The site on this SprT-like domain-containing protein from a Bacillota bacterium posed a problem of charge and fit. Its surface was rich in arginine, lysine and histidine, interspersed with aromatic rings and stretches of exposed backbone. A binder had to accommodate all of these, and burying a polar group pays only when a partner replaces the water it loses.

The target sequence was: MPLPQCIASQNSSSAPRAKAMNDSSLTQLTEAVARDTFGRSFGGRAAFNSRFRSRGGDVNVKQSLIRVTRRLYEEHGQEAVIGVLRHELCHLFLFRDGLPYTHRSKEFKKLAAAVDAPRFAPPIERNRQPKRYRRFYYACPVCGSRFKTNAKIHAPCPHCHQATLLYTGTRKTTHPL

The starting design, a 76-residue minibinder, was: MNEKKVEKSLKKVFKKMSKDSKKYLKSLFKNYEKTLNPEYLFELVDILEENYGVDFRGFASLSDAADKVLEVMEKQ

Predicted starting complex, target first:
Amino acid sequence: MPLPQCIASQNSSSAPRAKAMNDSSLTQLTEAVARDTFGRSFGGRAAFNSRFRSRGGDVNVKQSLIRVTRRLYEEHGQEAVIGVLRHELCHLFLFRDGLPYTHRSKEFKKLAAAVDAPRFAPPIERNRQPKRYRRFYYACPVCGSRFKTNAKIHAPCPHCHQATLLYTGTRKTTHPL
Amino acid sequence: MNEKKVEKSLKKVFKKMSKDSKKYLKSLFKNYEKTLNPEYLFELVDILEENYGVDFRGFASLSDAADKVLEVMEKQ
């Protein structure tokens, strides 16, 4: 029996999988949190992010985009996600109201306390992948010499001294300098 | 989660960090303030995690971690 049968059981369940959450479900959850906690509409998008290694989430207030760390959901479930959503919605709604919205502002502290938005999330286990280093590459426009560093720099070419080094790219590597 | 541990770690890192690297990190905050694009904060925290070994586990938000970094930098 060929492929089609695996059959994917593409109708394998008429019910949605209750344990899995995709970005659409996360957006719907964010709408619910916005309504239930703040009495307001979210009107944006939410997405999981696998690049975050230690933090619960972030928000882009201009794009109304909230991101949540996928491992937070995987390790600690929906309640931890709701906590992060409350936190990021505090930023977004203050921004939309034209109020100071950073963590240092009195407005944020008041709102976060009022809605029980946590400052901290349960810890996420570290990735066991080999450590990767961010490496920055530079070239001198005059003599052509190339250099690599573990940090971005602004400096004259150490070889010829006739020009400021030009940034040419970033790569990740498993080898320290 | 222990904020004092993170603070202690950041102080050690800033002692070893070059003047140009500190300047670059401060420019990331400045660019975030101008654009509100969280990718600037992501790069800031990512550099400290990947290149300097700082452990930010337990923060709910990227901006919380970044604010702690700014706080420690300002208290030198």

Every structure and every effect on binding described here was a model's computed judgement, and none was measured.

In the starting complex, the binder's third helix offered Glu39, Asp46, Glu49 and Glu50 to target arginines. The following loop, from binder Gly58 to Ala60, made backbone hydrogen bonds with the target, and the fourth helix lay beside target His87, His91 and His103. Each mutant was compared with the incumbent, the best design up to that point.

The first mutant carried Phe56His and Ser61Thr, and its predicted affinity fell steeply. In the binder's loop, Phe56 had only grazed target Ser54, while Ser61 had rested against target His87 and hydrogen-bonded to Glu88. The model could not place the mutant with confidence, so there were no new contacts to interpret. Threonine's extra methyl may have crowded the serine's site, or histidine may have supported the loop poorly.

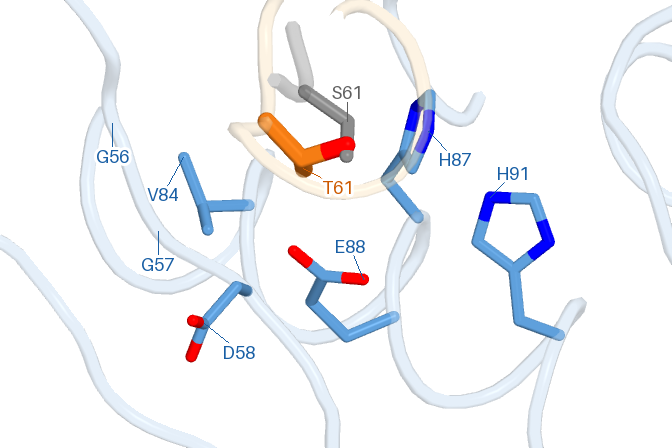
Ser61Thr is shown near target His87, Glu88 and His91, with the old side chain gray, the new one orange and target residues blue. Here and below, any dashes link polar atoms that lie close in one sampled model; the discussion ignores those that don't recur across predictions.

According to the model, Glu3Tyr with Arg57Lys likely diminished binding. In the binder's first helix, tyrosine kept the contact with target Phe120 but exchanged a salt bridge to Arg119 for a hydrogen bond and packing. The loop lysine touched target Pro123, where arginine had touched Ser54. Binder Asp46 and Asn51 also lost their bonds to target Arg134, so the cost may have been spread across the interface.

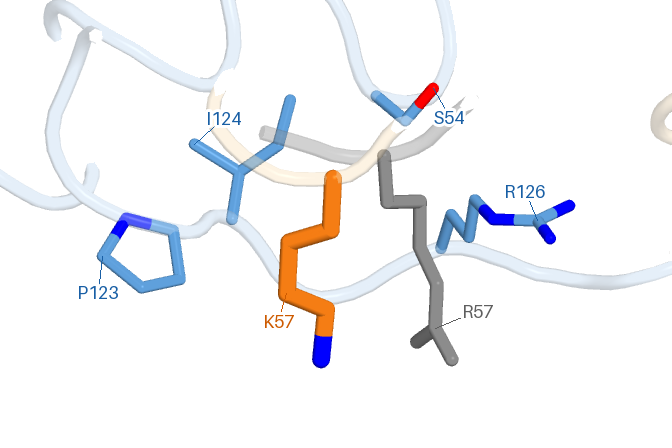
Arg57Lys is shown with target Ser54, Pro123, Ile124 and Arg126.

The next mutant, combining Leu36Ser and Ala60Trp, underperformed the incumbent in predicted binding. Binder Leu36, in the loop before the third helix, had touched target Val61, Lys62, Phe95 and Tyr101; serine retained only Lys62. Tryptophan reached beyond alanine's contact with target Phe120 toward Gly83, Val84, His87 and Pro118, while binder Ser61 came away from His87. Either the loss of leucine's surface or the bulk of the indole could have been responsible.

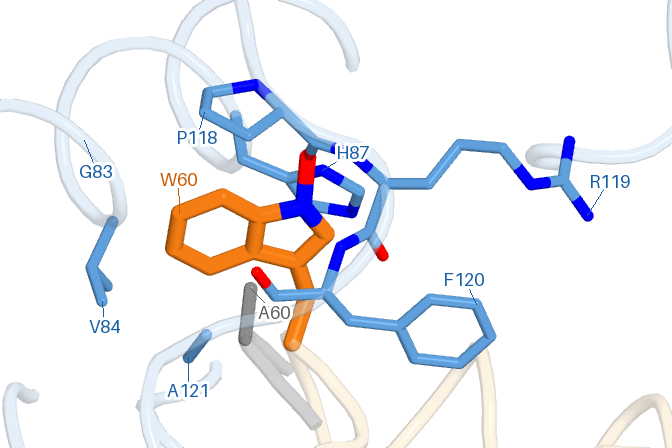
Ala60Trp is shown with target Val84, His87, Pro118, Arg119 and Phe120.

Bearing Asp46Gln and Asp64Leu, the binder was predicted to bind more strongly, and this mutant became the incumbent. Gln46 gave up the salt bridge to target Arg134 and found no lasting partner. In the fourth helix, Leu64 replaced aspartate's hydrogen bond to target His103 with packing against His87, His103 and Arg119. Histidine rings and the stem of arginine offer surfaces that a leucine can cover, which plausibly outweighed the lost polar bonds, although the pair could not be separated here.

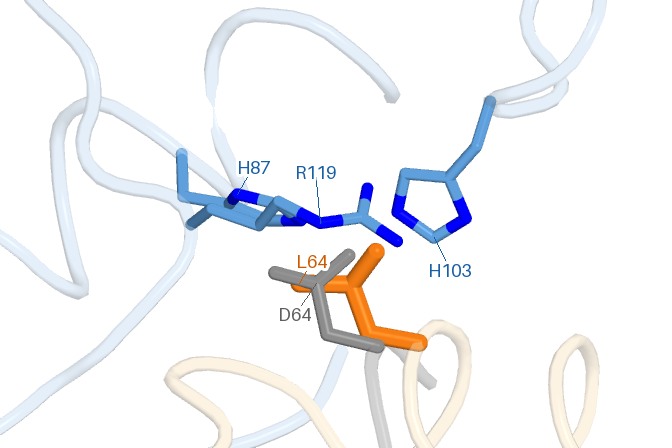
Asp64Leu is shown with target His87, His103 and Arg119.

What Ala60Phe and Leu62Val did was to reduce predicted binding sharply. The phenyl ring extended toward target Gly83, Val84 and Pro118, but the backbone hydrogen bond from binder position 60 to target Gly56 disappeared. Val62, at the start of the fourth helix, added contacts with target Phe52 and Arg55. The binder shifted, and its Ser61 lost the bond to target Glu88, suggesting that the added packing had disturbed the loop's alignment.

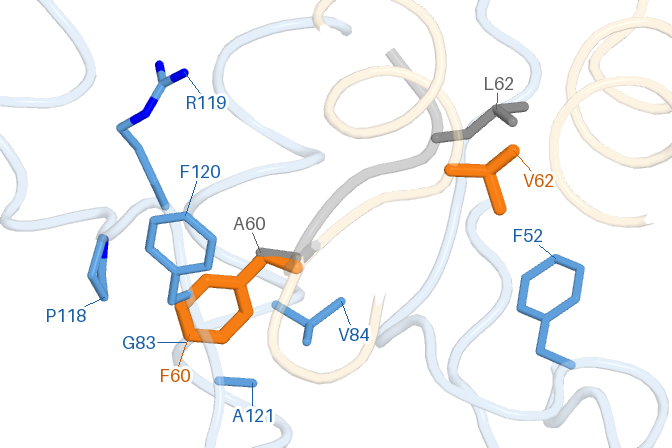
Ala60Phe and Leu62Val are shown with target Phe52, Val84, Pro118 and Phe120.

When the binder carried Leu36Tyr and Ser63Asn, its expected affinity dropped a long way. Tyrosine reached target Phe95 and Tyr101 as well as Val61 and Lys62, which were all that leucine touched in this incumbent. In the fourth helix, Asn63 bonded to target His103 through backbone, in place of serine's hydrogen bond. The binder again moved, pulling its Leu64 off target His87, and that displacement may have cost more than the aromatic contacts returned.

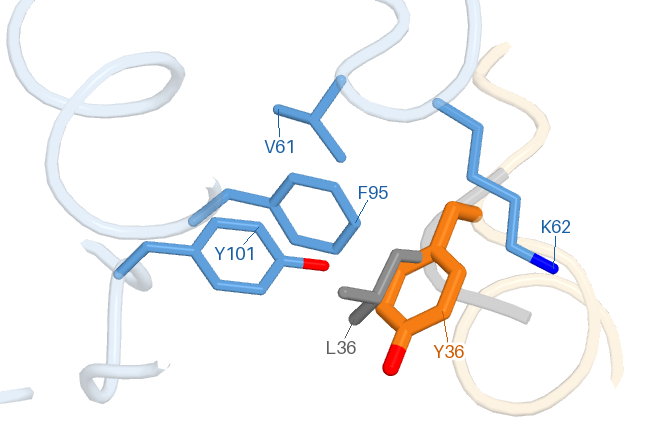
Leu36Tyr is shown with target Val61, Lys62, Phe95 and Tyr101.

By the model's account, Glu43His alone likely weakened binding. Neither residue at this position in the binder's third helix held a persistent contact with the target, so the contacts did not explain the result. One possibility was that the negative charge helped at a distance, by drawing the binder toward a basic surface.

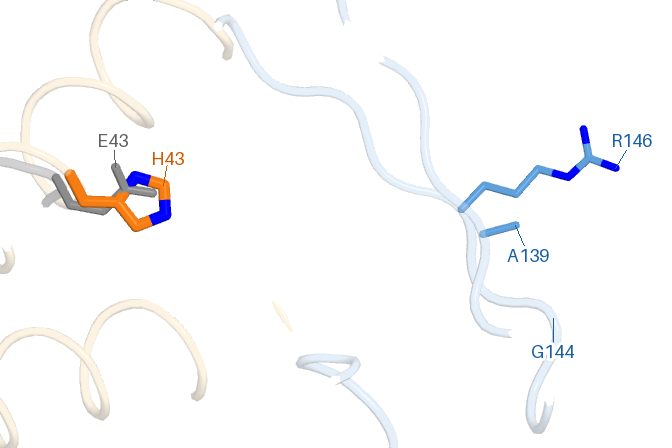
Glu43His is shown with target Ala139, Gly144 and Arg146.

A mutant with Glu43Gln and Asp55Gln fell far short of the incumbent in computed binding. Position 43 still had no regular partner, but the binder's loop residue Asp55 had formed a salt bridge with target Arg126, and glutamine made no stable contact in its place. Together the mutations removed two negative charges, so both the broken bridge and a weaker overall attraction may have contributed.

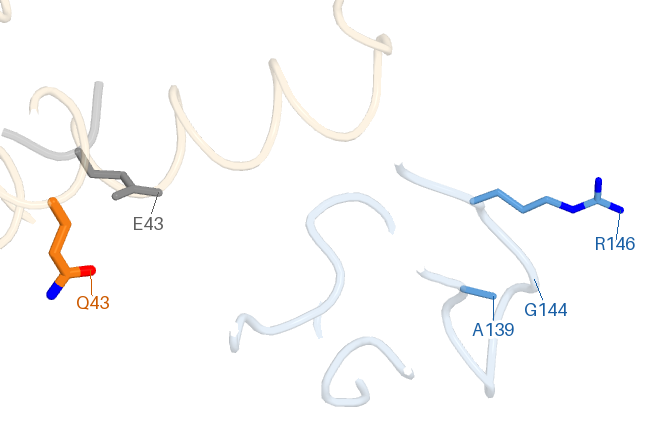
Glu43Gln is shown with target Ala139, Gly144 and Arg146.

With Leu36Trp and Ala60Tyr, the binder was modelled as binding much less strongly. Leu36 had lain against target Val61 and Lys62, and Ala60 had made backbone bonds to target Gly56, Gly57 and Arg119. The mutant yielded no reliable placement. Crowding by two large rings was a reasonable guess, but neither could be singled out.

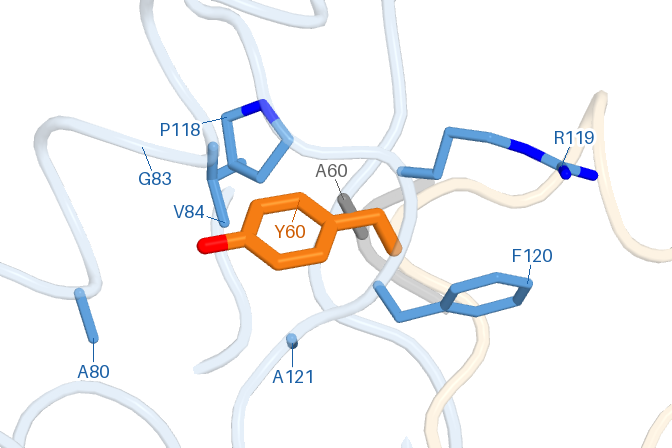
Ala60Tyr is shown with target Gly83, Val84, Pro118 and Phe120.

The effect of Glu39Arg was a large reduction in predicted binding. From the binder's third helix, Glu39 had formed salt bridges with target Arg51 and Arg67. Arginine found no settled contact, and neighbouring binder Phe42 lost its packing on Arg51. This single mutation allowed a fairly direct inference: the two target arginines favored a carboxylate and probably repelled another positive charge.

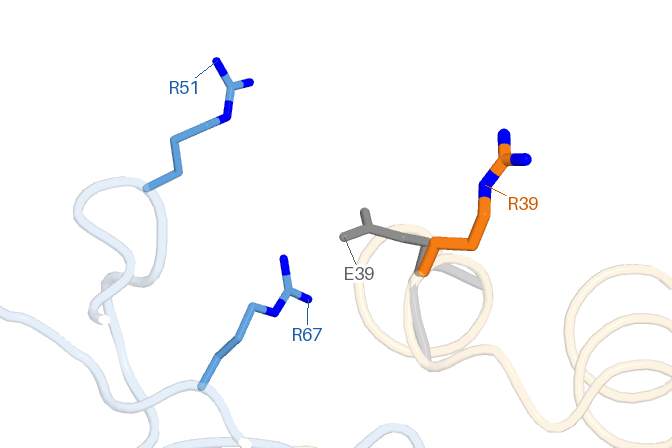
Glu39Arg is shown with target Arg51 and Arg67.

Once the binder carried Arg57Asp and Ala60His, its computed affinity declined greatly. Binder Arg57 had packed on target Ser54 and Arg126 despite sharing the latter's charge; aspartate removed that repulsion but formed no salt bridge and only brushed the surface. His60 kept the backbone bonds and added hydrogen bonds around target Gly83 and Val84. However, binder Ser61 lost target Glu88 and binder Leu64 left His87, again suggesting that a larger residue at position 60 unsettled its neighbours.

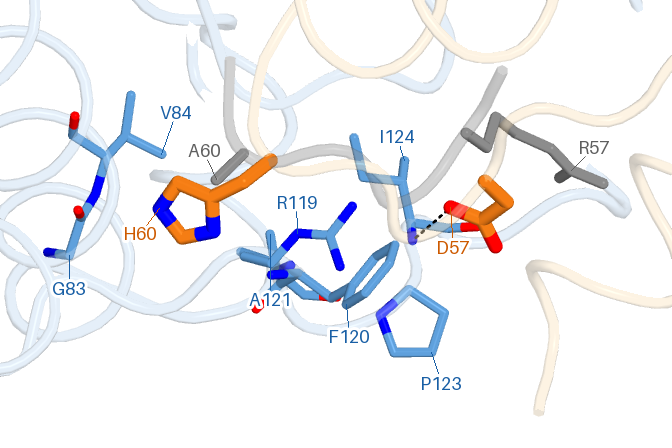
Arg57Asp and Ala60His are shown with target Gly83, Val84, Phe120, Pro123 and Ile124.

The model indicated that Asp67Gln likely diminished binding severely. In the binder's fourth helix, glutamine preserved aspartate's hydrogen bond to target His103 and added packing on His103 and Arg104. The contacts alone therefore gave no reason for the loss. A short, negatively charged side chain may simply have suited the neighbourhood of histidine and arginine better than a longer, neutral one.

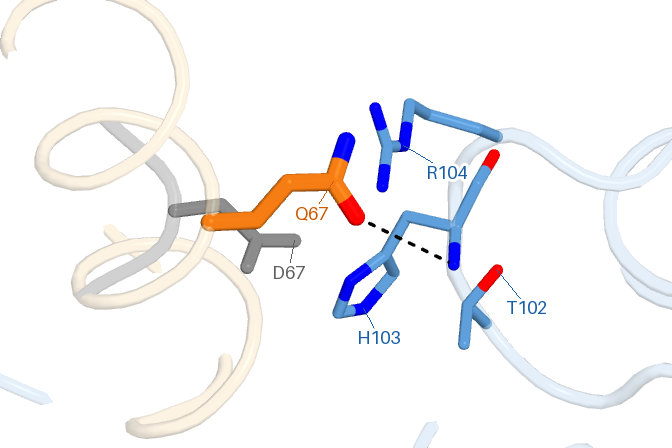
Asp67Gln is shown with target Thr102, His103 and Arg104.

The Leu36Lys mutant outperformed the incumbent in predicted binding and took its place, retaining Gln46 and Leu64. Lysine kept the contacts with target Val61 and Lys62 and also reached Tyr101. Its flexible carbon chain could plausibly lie along this patch while leaving the amino group in water. Reaching Tyr101 was not sufficient in itself, since tyrosine had done so too, though in a double mutant whose position had shifted.

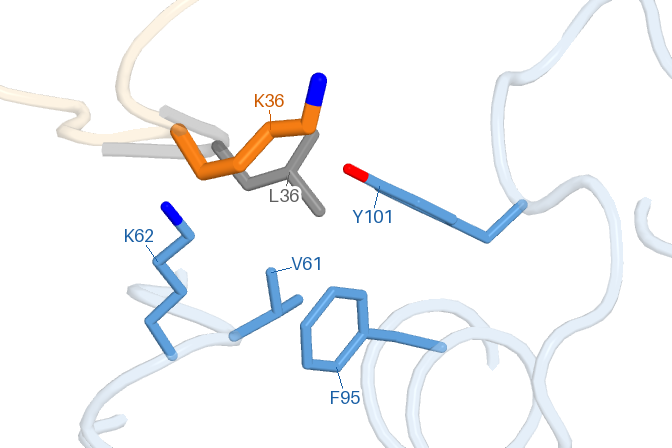
Leu36Lys is shown with target Val61, Lys62, Phe95 and Tyr101.

Bearing Glu43Tyr and Leu64Ala, the binder was expected to bind far less strongly. In the new incumbent, binder Glu43 formed a salt bridge with target Arg134; tyrosine abandoned it for Lys152 and Ile153. Ala64 touched only target His103, leaving His87 and Arg119 uncovered. The binder shifted and its Ser61 lost target Glu88, with the missing charge and the missing packing both plausible causes.

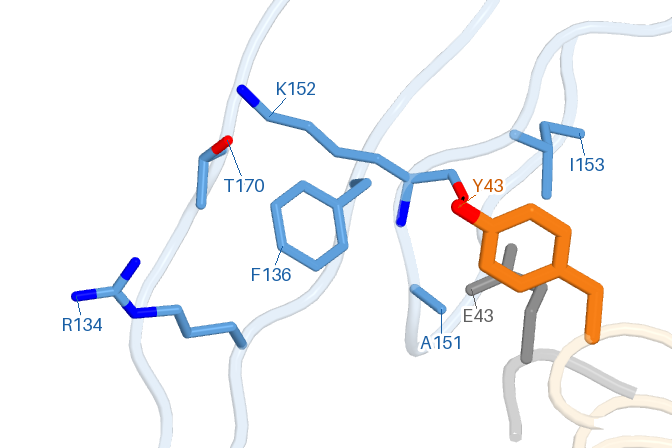
Glu43Tyr is shown with target Arg134, Phe136, Lys152 and Ile153.

What Leu64Glu did was to lower predicted binding. Glutamate still packed on target His87, His103 and Arg119, and it added a hydrogen bond to His103 and a salt bridge to Arg119. Those bonds apparently did not repay the cost of stripping water from a carboxylate. Because this mutation stood alone, it supported the idea that leucine had contributed to the earlier gain from Asp46Gln and Asp64Leu.

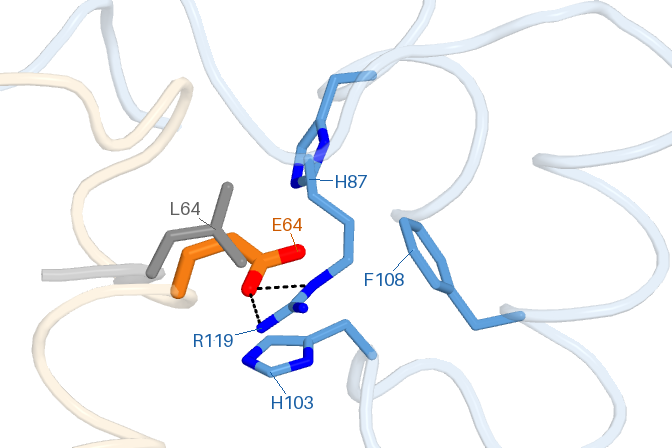
Leu64Glu is shown with target His87, His103, Phe108 and Arg119.

When the binder carried Lys36Val and Asn51Trp, its modelled affinity fell. Valine kept target Val61 and Lys62 but no longer reached Tyr101. At the end of the binder's third helix, tryptophan traded asparagine's hydrogen bond to the backbone of target Arg134 for a largely nonpolar patch including Phe147, Ile153, Pro158 and Leu165. The complex rearranged and binder Ser61 again lost target Glu88, so the new packing seemed to come at the expense of the existing fit.

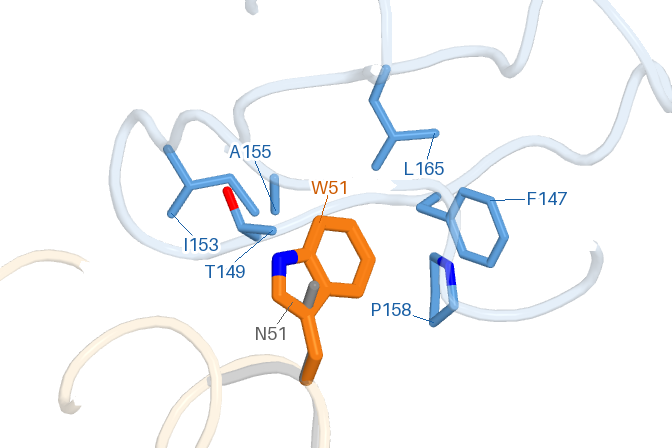
Asn51Trp is shown with target Phe147, Ile153, Pro158 and Leu165, with the old binder laid onto the new pose.

The best design overall thus carried Leu36Lys, Asp46Gln and Asp64Leu. Its predicted binding was far better than that of the starting design, and its interface was modelled with confidence.

Its sequence was: MNEKKVEKSLKKVFKKMSKDSKKYLKSLFKNYEKTKNPEYLFELVQILEENYGVDFRGFASLSLAADKVLEVMEKQ

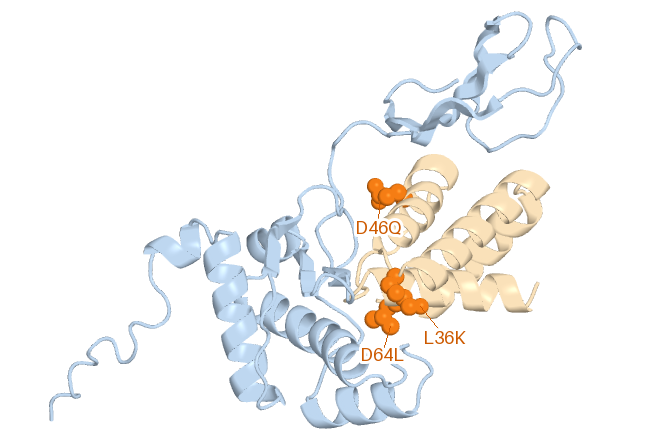
The whole final complex is shown with the target pale blue, the binder pale orange and the side chains that differ from the start as orange spheres.

Taken together, the predictions favored acidic binder residues facing the target's basic ones. The clearest cases were Glu39 at target Arg51 and Arg67, Asp67 beside His103, and Glu43 near Arg134, with less direct support for Asp55 at Arg126. Binder Glu3, Glu49 and Glu50 also made salt bridges, though none was tested alone. Charge pairing had limits: the Asp46 bridge could be given up, leucine was preferred to glutamate at binder position 64 against target His87, His103 and Arg119, and lysine was preferred to leucine at position 36 along target Val61, Lys62 and Tyr101.

The predictions also favored keeping binder Gly58 to Leu62 paired with the target's backbone, with a small Ala60 and with Ser61 bonded to target Glu88. Every mutant with a ring at position 60 fared worse, although each carried a second mutation. The changes to avoid were neutralizing or reversing the useful acids, and adding bulk that gained contacts while moving this central loop out of place.